Shaping a minibinder against an archaeal RNA pyrophosphohydrolase

The starting design is a helical protein of 79 residues that rests its second and fifth helices against an archaeal RNA pyrophosphohydrolase. All structures described here, and the effect of every sequence change, are computed rather than measured.

Target: MYPAESKKKPSAGKNEKLPVRKIVGLVVFDGEKFLLLHRKLNWTGWEFPKGHIEEGEDIDTAIKRELFEETGLSKFSLIGHVDNVSHLDNVRKKRTYVRNFLLHVSSNNKVSFEHQTIKKGKIVVEHDAFRWCFPRESVELLTHENMQETMKKAIKMLNLSLEK

Starting binder: SELERLESLFREMARGGPNAEQFSRLFSLYDKLQDEGKYSELKRLFRRLAARDEFRRNNPFLYDFLNNLYDSAERFEEE

The binder's Phe23, Phe27, Phe61 and Phe65 cover a largely hydrophobic patch formed by the target's Phe29, Ile79, His104, Met157 and Leu158. Along helix 5, binder Asn68, Ser72 and Arg75 hydrogen bond to the backbone of a target strand and the loop leading into it. Each step below alters the current lead, which is initially this design.

The first step combines Asp31Tyr and Phe76His. In helix 2, Asp31 hydrogen bonds to target His104 and touches Ser106; in helix 5, Phe76 lies against the target's Lys75 and Phe76. The pair is computed to be unfavorable. Tyr31 bonds to target Ser77 and His104, but binder Tyr30 loses its hold on Ser77, and His76 makes no lasting contact. Competition between the tyrosines or the lost phenyl packing could be responsible.

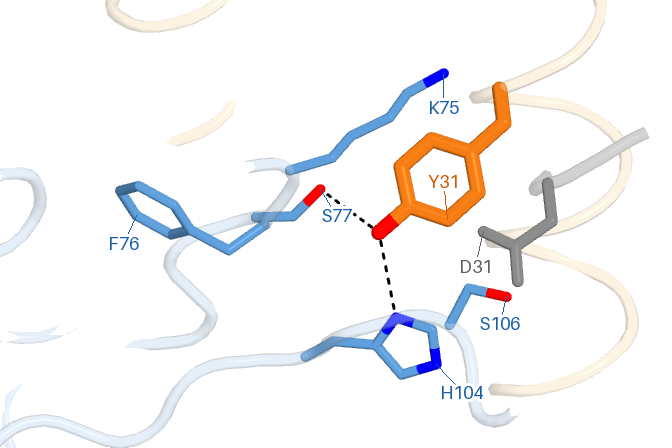
Asp31Tyr near target Ser77, His104 and Ser106, with the old side chain gray, the new one orange and target residues blue. These views use one predicted model apiece and draw its polar contacts as dashes; only those that persist from model to model count as bonds in the text.

Next come Ser24Leu and Phe27Trp, both in helix 2. Ser24 only grazes target Gly31, whereas Phe27 nestles among target Phe29, Ile79 and His104. The change is computed to be strongly unfavorable, and no reliable binding arrangement emerges. The larger indole may not fit this site, though leucine could also crowd the target's loop.

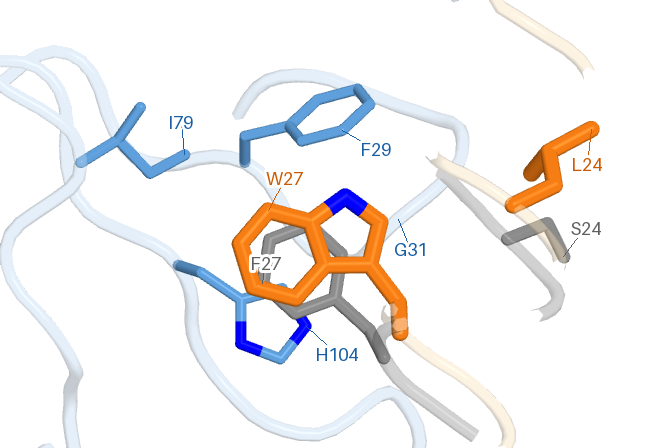
Phe27Trp and Ser24Leu with target Phe29, Gly31, Ile79 and His104.

Gly17Gln changes a loop residue with no regular target contact, while Asp31Glu lengthens the acid that meets target His104 and Ser106. Together they are computed to be favorable, and this variant becomes the current lead. Glu31 keeps both partners and adds hydrogen bonds to the side chain and backbone of target Ser107. Its extra methylene plausibly supplies the reach, although Gln17, still without contacts, may help indirectly.

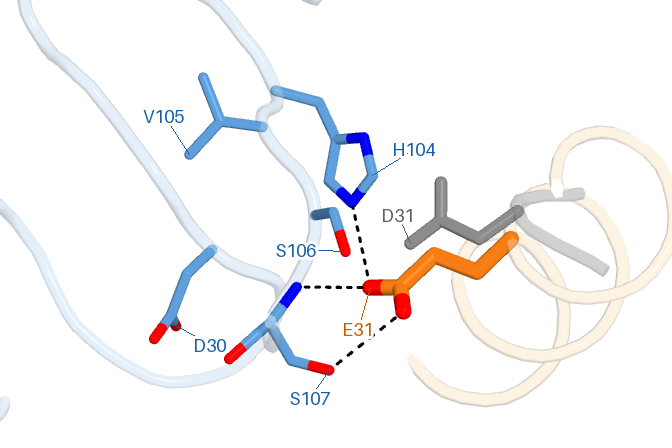
Asp31Glu beside target His104, Ser106 and Ser107.

The following step puts charges into helix 5 with Asn68Asp and Phe76Lys. Asn68 touches target Leu78 and bonds to the backbone of Ile79, and Phe76 rests on target Lys75 and Phe76. This combination is computed to be very unfavorable, leaving the binder's placement uncertain. Aspartate lacks the amide's hydrogen bond donor, and lysine would bring a positive charge near target Lys75; either could be costly.

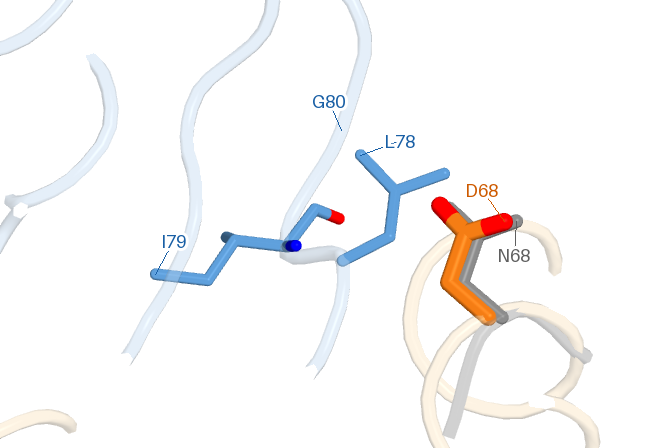
Asn68Asp, overlaid on the earlier design's pose, with target Leu78, Ile79 and Gly80.

Glu31Asn is then paired with Asn68Tyr. Glu31 bonds to target His104 and Ser107, and Asn68 to the backbone of target Ile79. Again the result is computed to be strongly unfavorable, with no dependable model of the complex. Asparagine is probably too short to reach Ser107, and a tyrosine ring is unlikely to reproduce a small amide's fit against the strand.

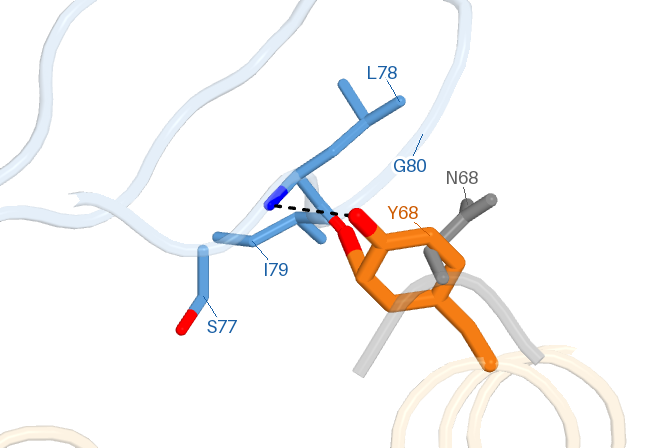
Asn68Tyr alongside target Ser77, Leu78, Ile79 and Gly80.

Ala20Met enlarges a helix 2 residue that touches target Leu160, and Phe76Trp enlarges the ring against target Lys75 and Phe76. Their joint effect is computed to be highly unfavorable. Met20 still meets Leu160, while Trp76 packs against target Ser74 and Lys75 and trades its packing on target Phe76 for a backbone hydrogen bond. That lost packing may matter, but the contacts do not readily explain so large a drop.

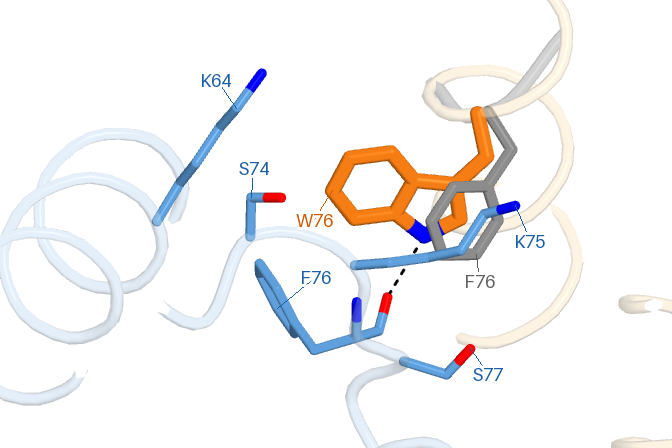
Phe76Trp near target Ser74, Lys75 and Phe76.

Another step joins Phe65Leu and Ser72Asn in helix 5. Phe65 covers target Ile79; Ser72 sits against target Ser77 and bonds to the backbone of Leu78. The two are computed to be unfavorable by a wide margin. Leu65 retains Ile79, but Asn72 loses the backbone bond. Despite a new salt bridge from binder Asp35 to target Lys75, binder Tyr30 lets go of Ser77 and Phe27 leaves target Phe29. Asparagine may be too large for this close approach.

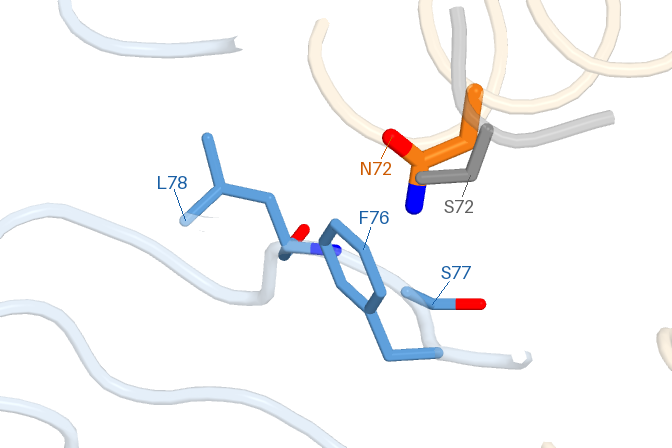
Ser72Asn with target Phe76, Ser77 and Leu78.

Phe27Glu and Phe65Met replace two rings that share target Ile79, with Phe27 also contacting Phe29 and His104. This variant is computed to be severely unfavorable, and its position on the target cannot be trusted. Burying a carboxylate in a hydrophobic patch is the likelier problem, although methionine's share is not isolated.

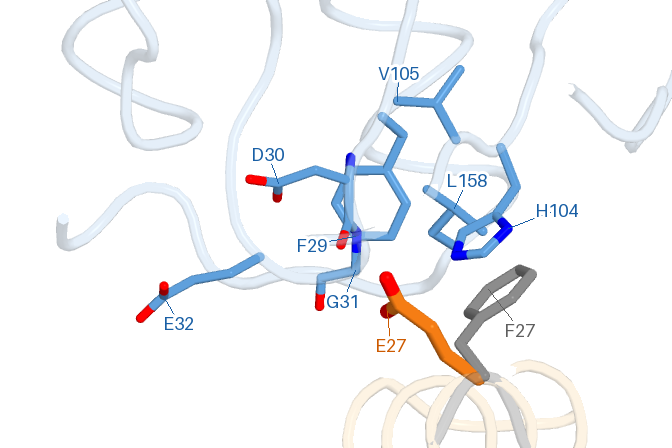
Phe27Glu, superposed on the earlier design's pose, near target Phe29, His104 and Leu158.

Now Ala20Pro accompanies Phe65Ile, at positions that touch target Leu160 and Ile79 respectively. The outcome is computed to be markedly unfavorable. Yet both contacts survive, and Pro20 also reaches target Asn159, so the contacts offer no explanation. Proline's rigidity or isoleucine's branching near the backbone might disturb the local helix geometry.

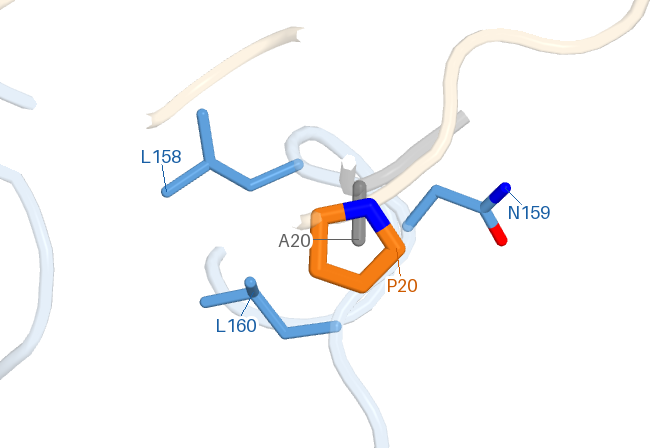
Ala20Pro next to target Leu158, Asn159 and Leu160.

Arg25Glu in helix 2 and Leu66Val in helix 5 alter residues that make no sustained contact with the target. The pair is computed to be favorable and is carried forward in the current lead. Neither new side chain engages the target, but binder Phe61 now packs against Ile79. A small adjustment within the binder may present that ring better, though neither substitution can be credited alone.

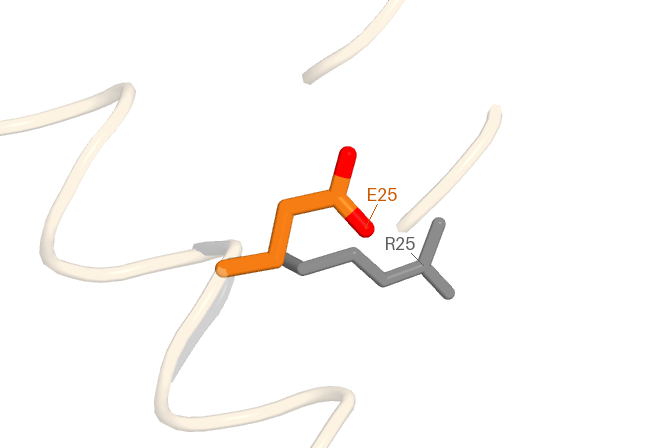
Arg25Glu, with no target residue close enough to be drawn.

Ser8Ala, at a helix 1 position without target contacts, is tried with Phe65Leu, which again replaces the ring on target Ile79. The effect is computed to be about neutral, so the lead stays. Leu65 keeps Ile79, while binder Phe27 loses a contact it has acquired with target Leu158. Leucine therefore seems adequate here, which points to Ser72Asn as the main cause of the earlier loss, albeit in a slightly different background.

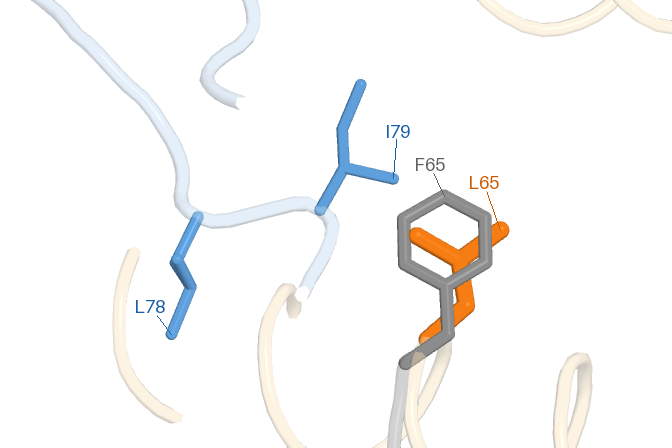
Phe65Leu beside target Leu78 and Ile79.

Phe65Met returns alongside Asn68Thr. The original residues meet target Ile79 through its side chain and backbone respectively, and Asn68 also touches Leu78. A large unfavorable effect is computed. Met65 still reaches Ile79 and Thr68 still touches Leu78, but the backbone bond disappears. The binder shifts, forming some new contacts while pulling Phe27 off target Phe29 and Leu158, and Ala20 off Leu160. Threonine may be too short to anchor the helix as asparagine does.

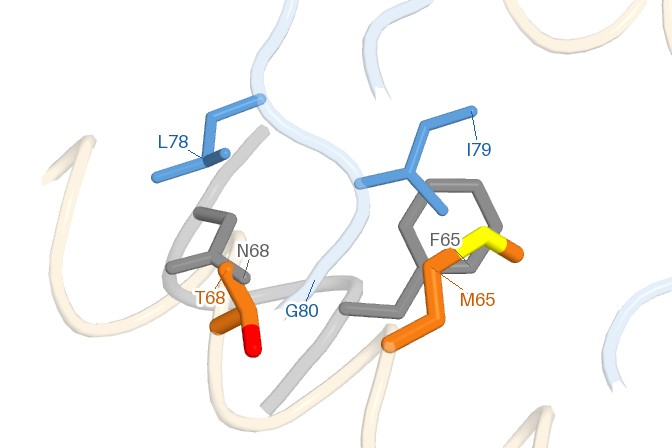
Asn68Thr and Phe65Met with target Leu78, Ile79 and Gly80.

The next step uses Arg57Asp and Leu69Phe. Arg57, in helix 4, has no stable target contact, and Leu69, in helix 5, just brushes target Ser77 and Leu78. The change is computed to be very unfavorable, and no convincing complex is obtained. A phenyl ring might push helix 5 off the strand, or the charge reversal might unsettle the binder.

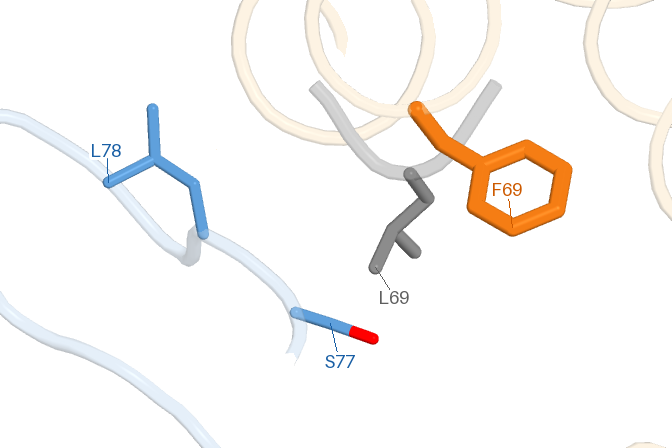
Leu69Phe, placed on the earlier design's pose, near target Ser77 and Leu78.

Leu69Phe is also combined with Arg44Ala. Leu69 lightly touches the same strand, while Arg44, in helix 3, makes no steady target contact. This too is computed to be strongly unfavorable, with the binding mode unresolved. Two similar outcomes with different partners suggest that position 69 has no room for phenylalanine.

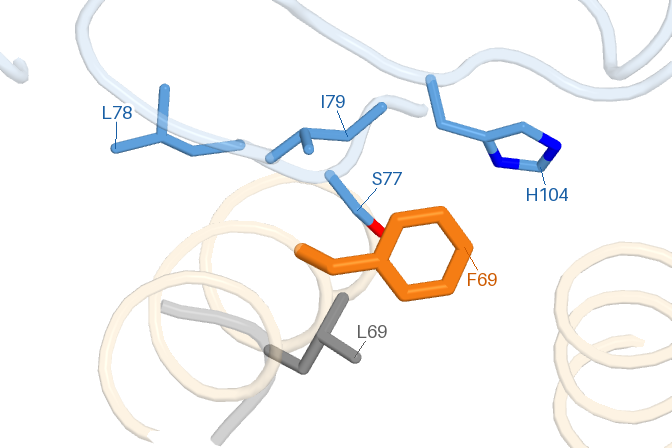
Leu69Phe, overlaid on the earlier design's pose, with target Ser77, Leu78, Ile79 and His104.

Phe23Ala removes the helix 2 ring on target Leu158, and Arg75Lys replaces the helix 5 residue that packs against target Phe76 and bonds to its backbone. Together they are computed to be heavily unfavorable. Ala23 only skims Leu158 and Leu160, Lys75 holds no persistent contact, and the binder moves. Alanine probably leaves a gap, while lysine keeps the charge but lacks arginine's flat, hydrogen bonding guanidinium group.

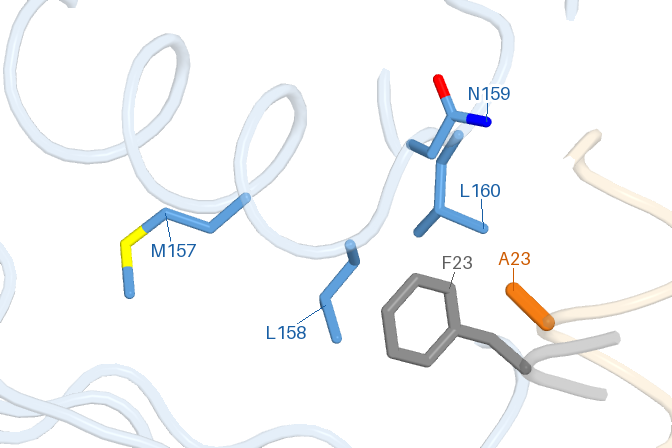
Phe23Ala near target Met157, Leu158, Asn159 and Leu160.

The best design overall carries Gly17Gln, Arg25Glu, Asp31Glu and Leu66Val. Its interface is confidently modelled and is predicted to be far better than that of the starting design.

Final binder: SELERLESLFREMARGQPNAEQFSELFSLYEKLQDEGKYSELKRLFRRLAARDEFRRNNPFLYDFVNNLYDSAERFEEE

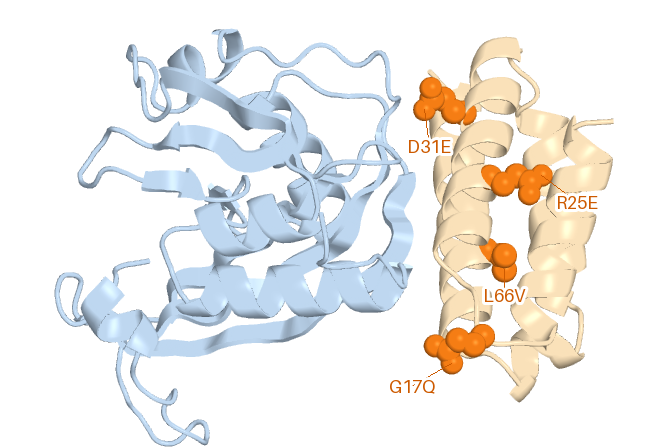
The whole final complex, with the target pale blue, the binder pale orange and side chains that differ from the start as orange spheres.

For this target, the predictions favor hydrophobic cover over the patch around its Phe29, Ile79, Met157 and Leu158, supplied by binder phenylalanines at 23, 27 and 61 and phenylalanine or leucine at 65. Along the target's backbone from Phe76 to Ile79, they favor precisely sized hydrogen bonding groups: binder Asn68, Ser72 and Arg75. At the edges, they favor Glu31 reaching target Ser107, Tyr30 on Ser77, a small alanine at 20 and phenylalanine at 76.

The predictions argue against extra bulk at binder positions 27, 69 and 72, charge in the hydrophobic patch, shrinking Phe23, and giving up bonds to the target's backbone. Because all substitutions were made in pairs, these preferences remain inferences. Positions that do not touch the target also deserve attention, since changing them can improve the modelled interface.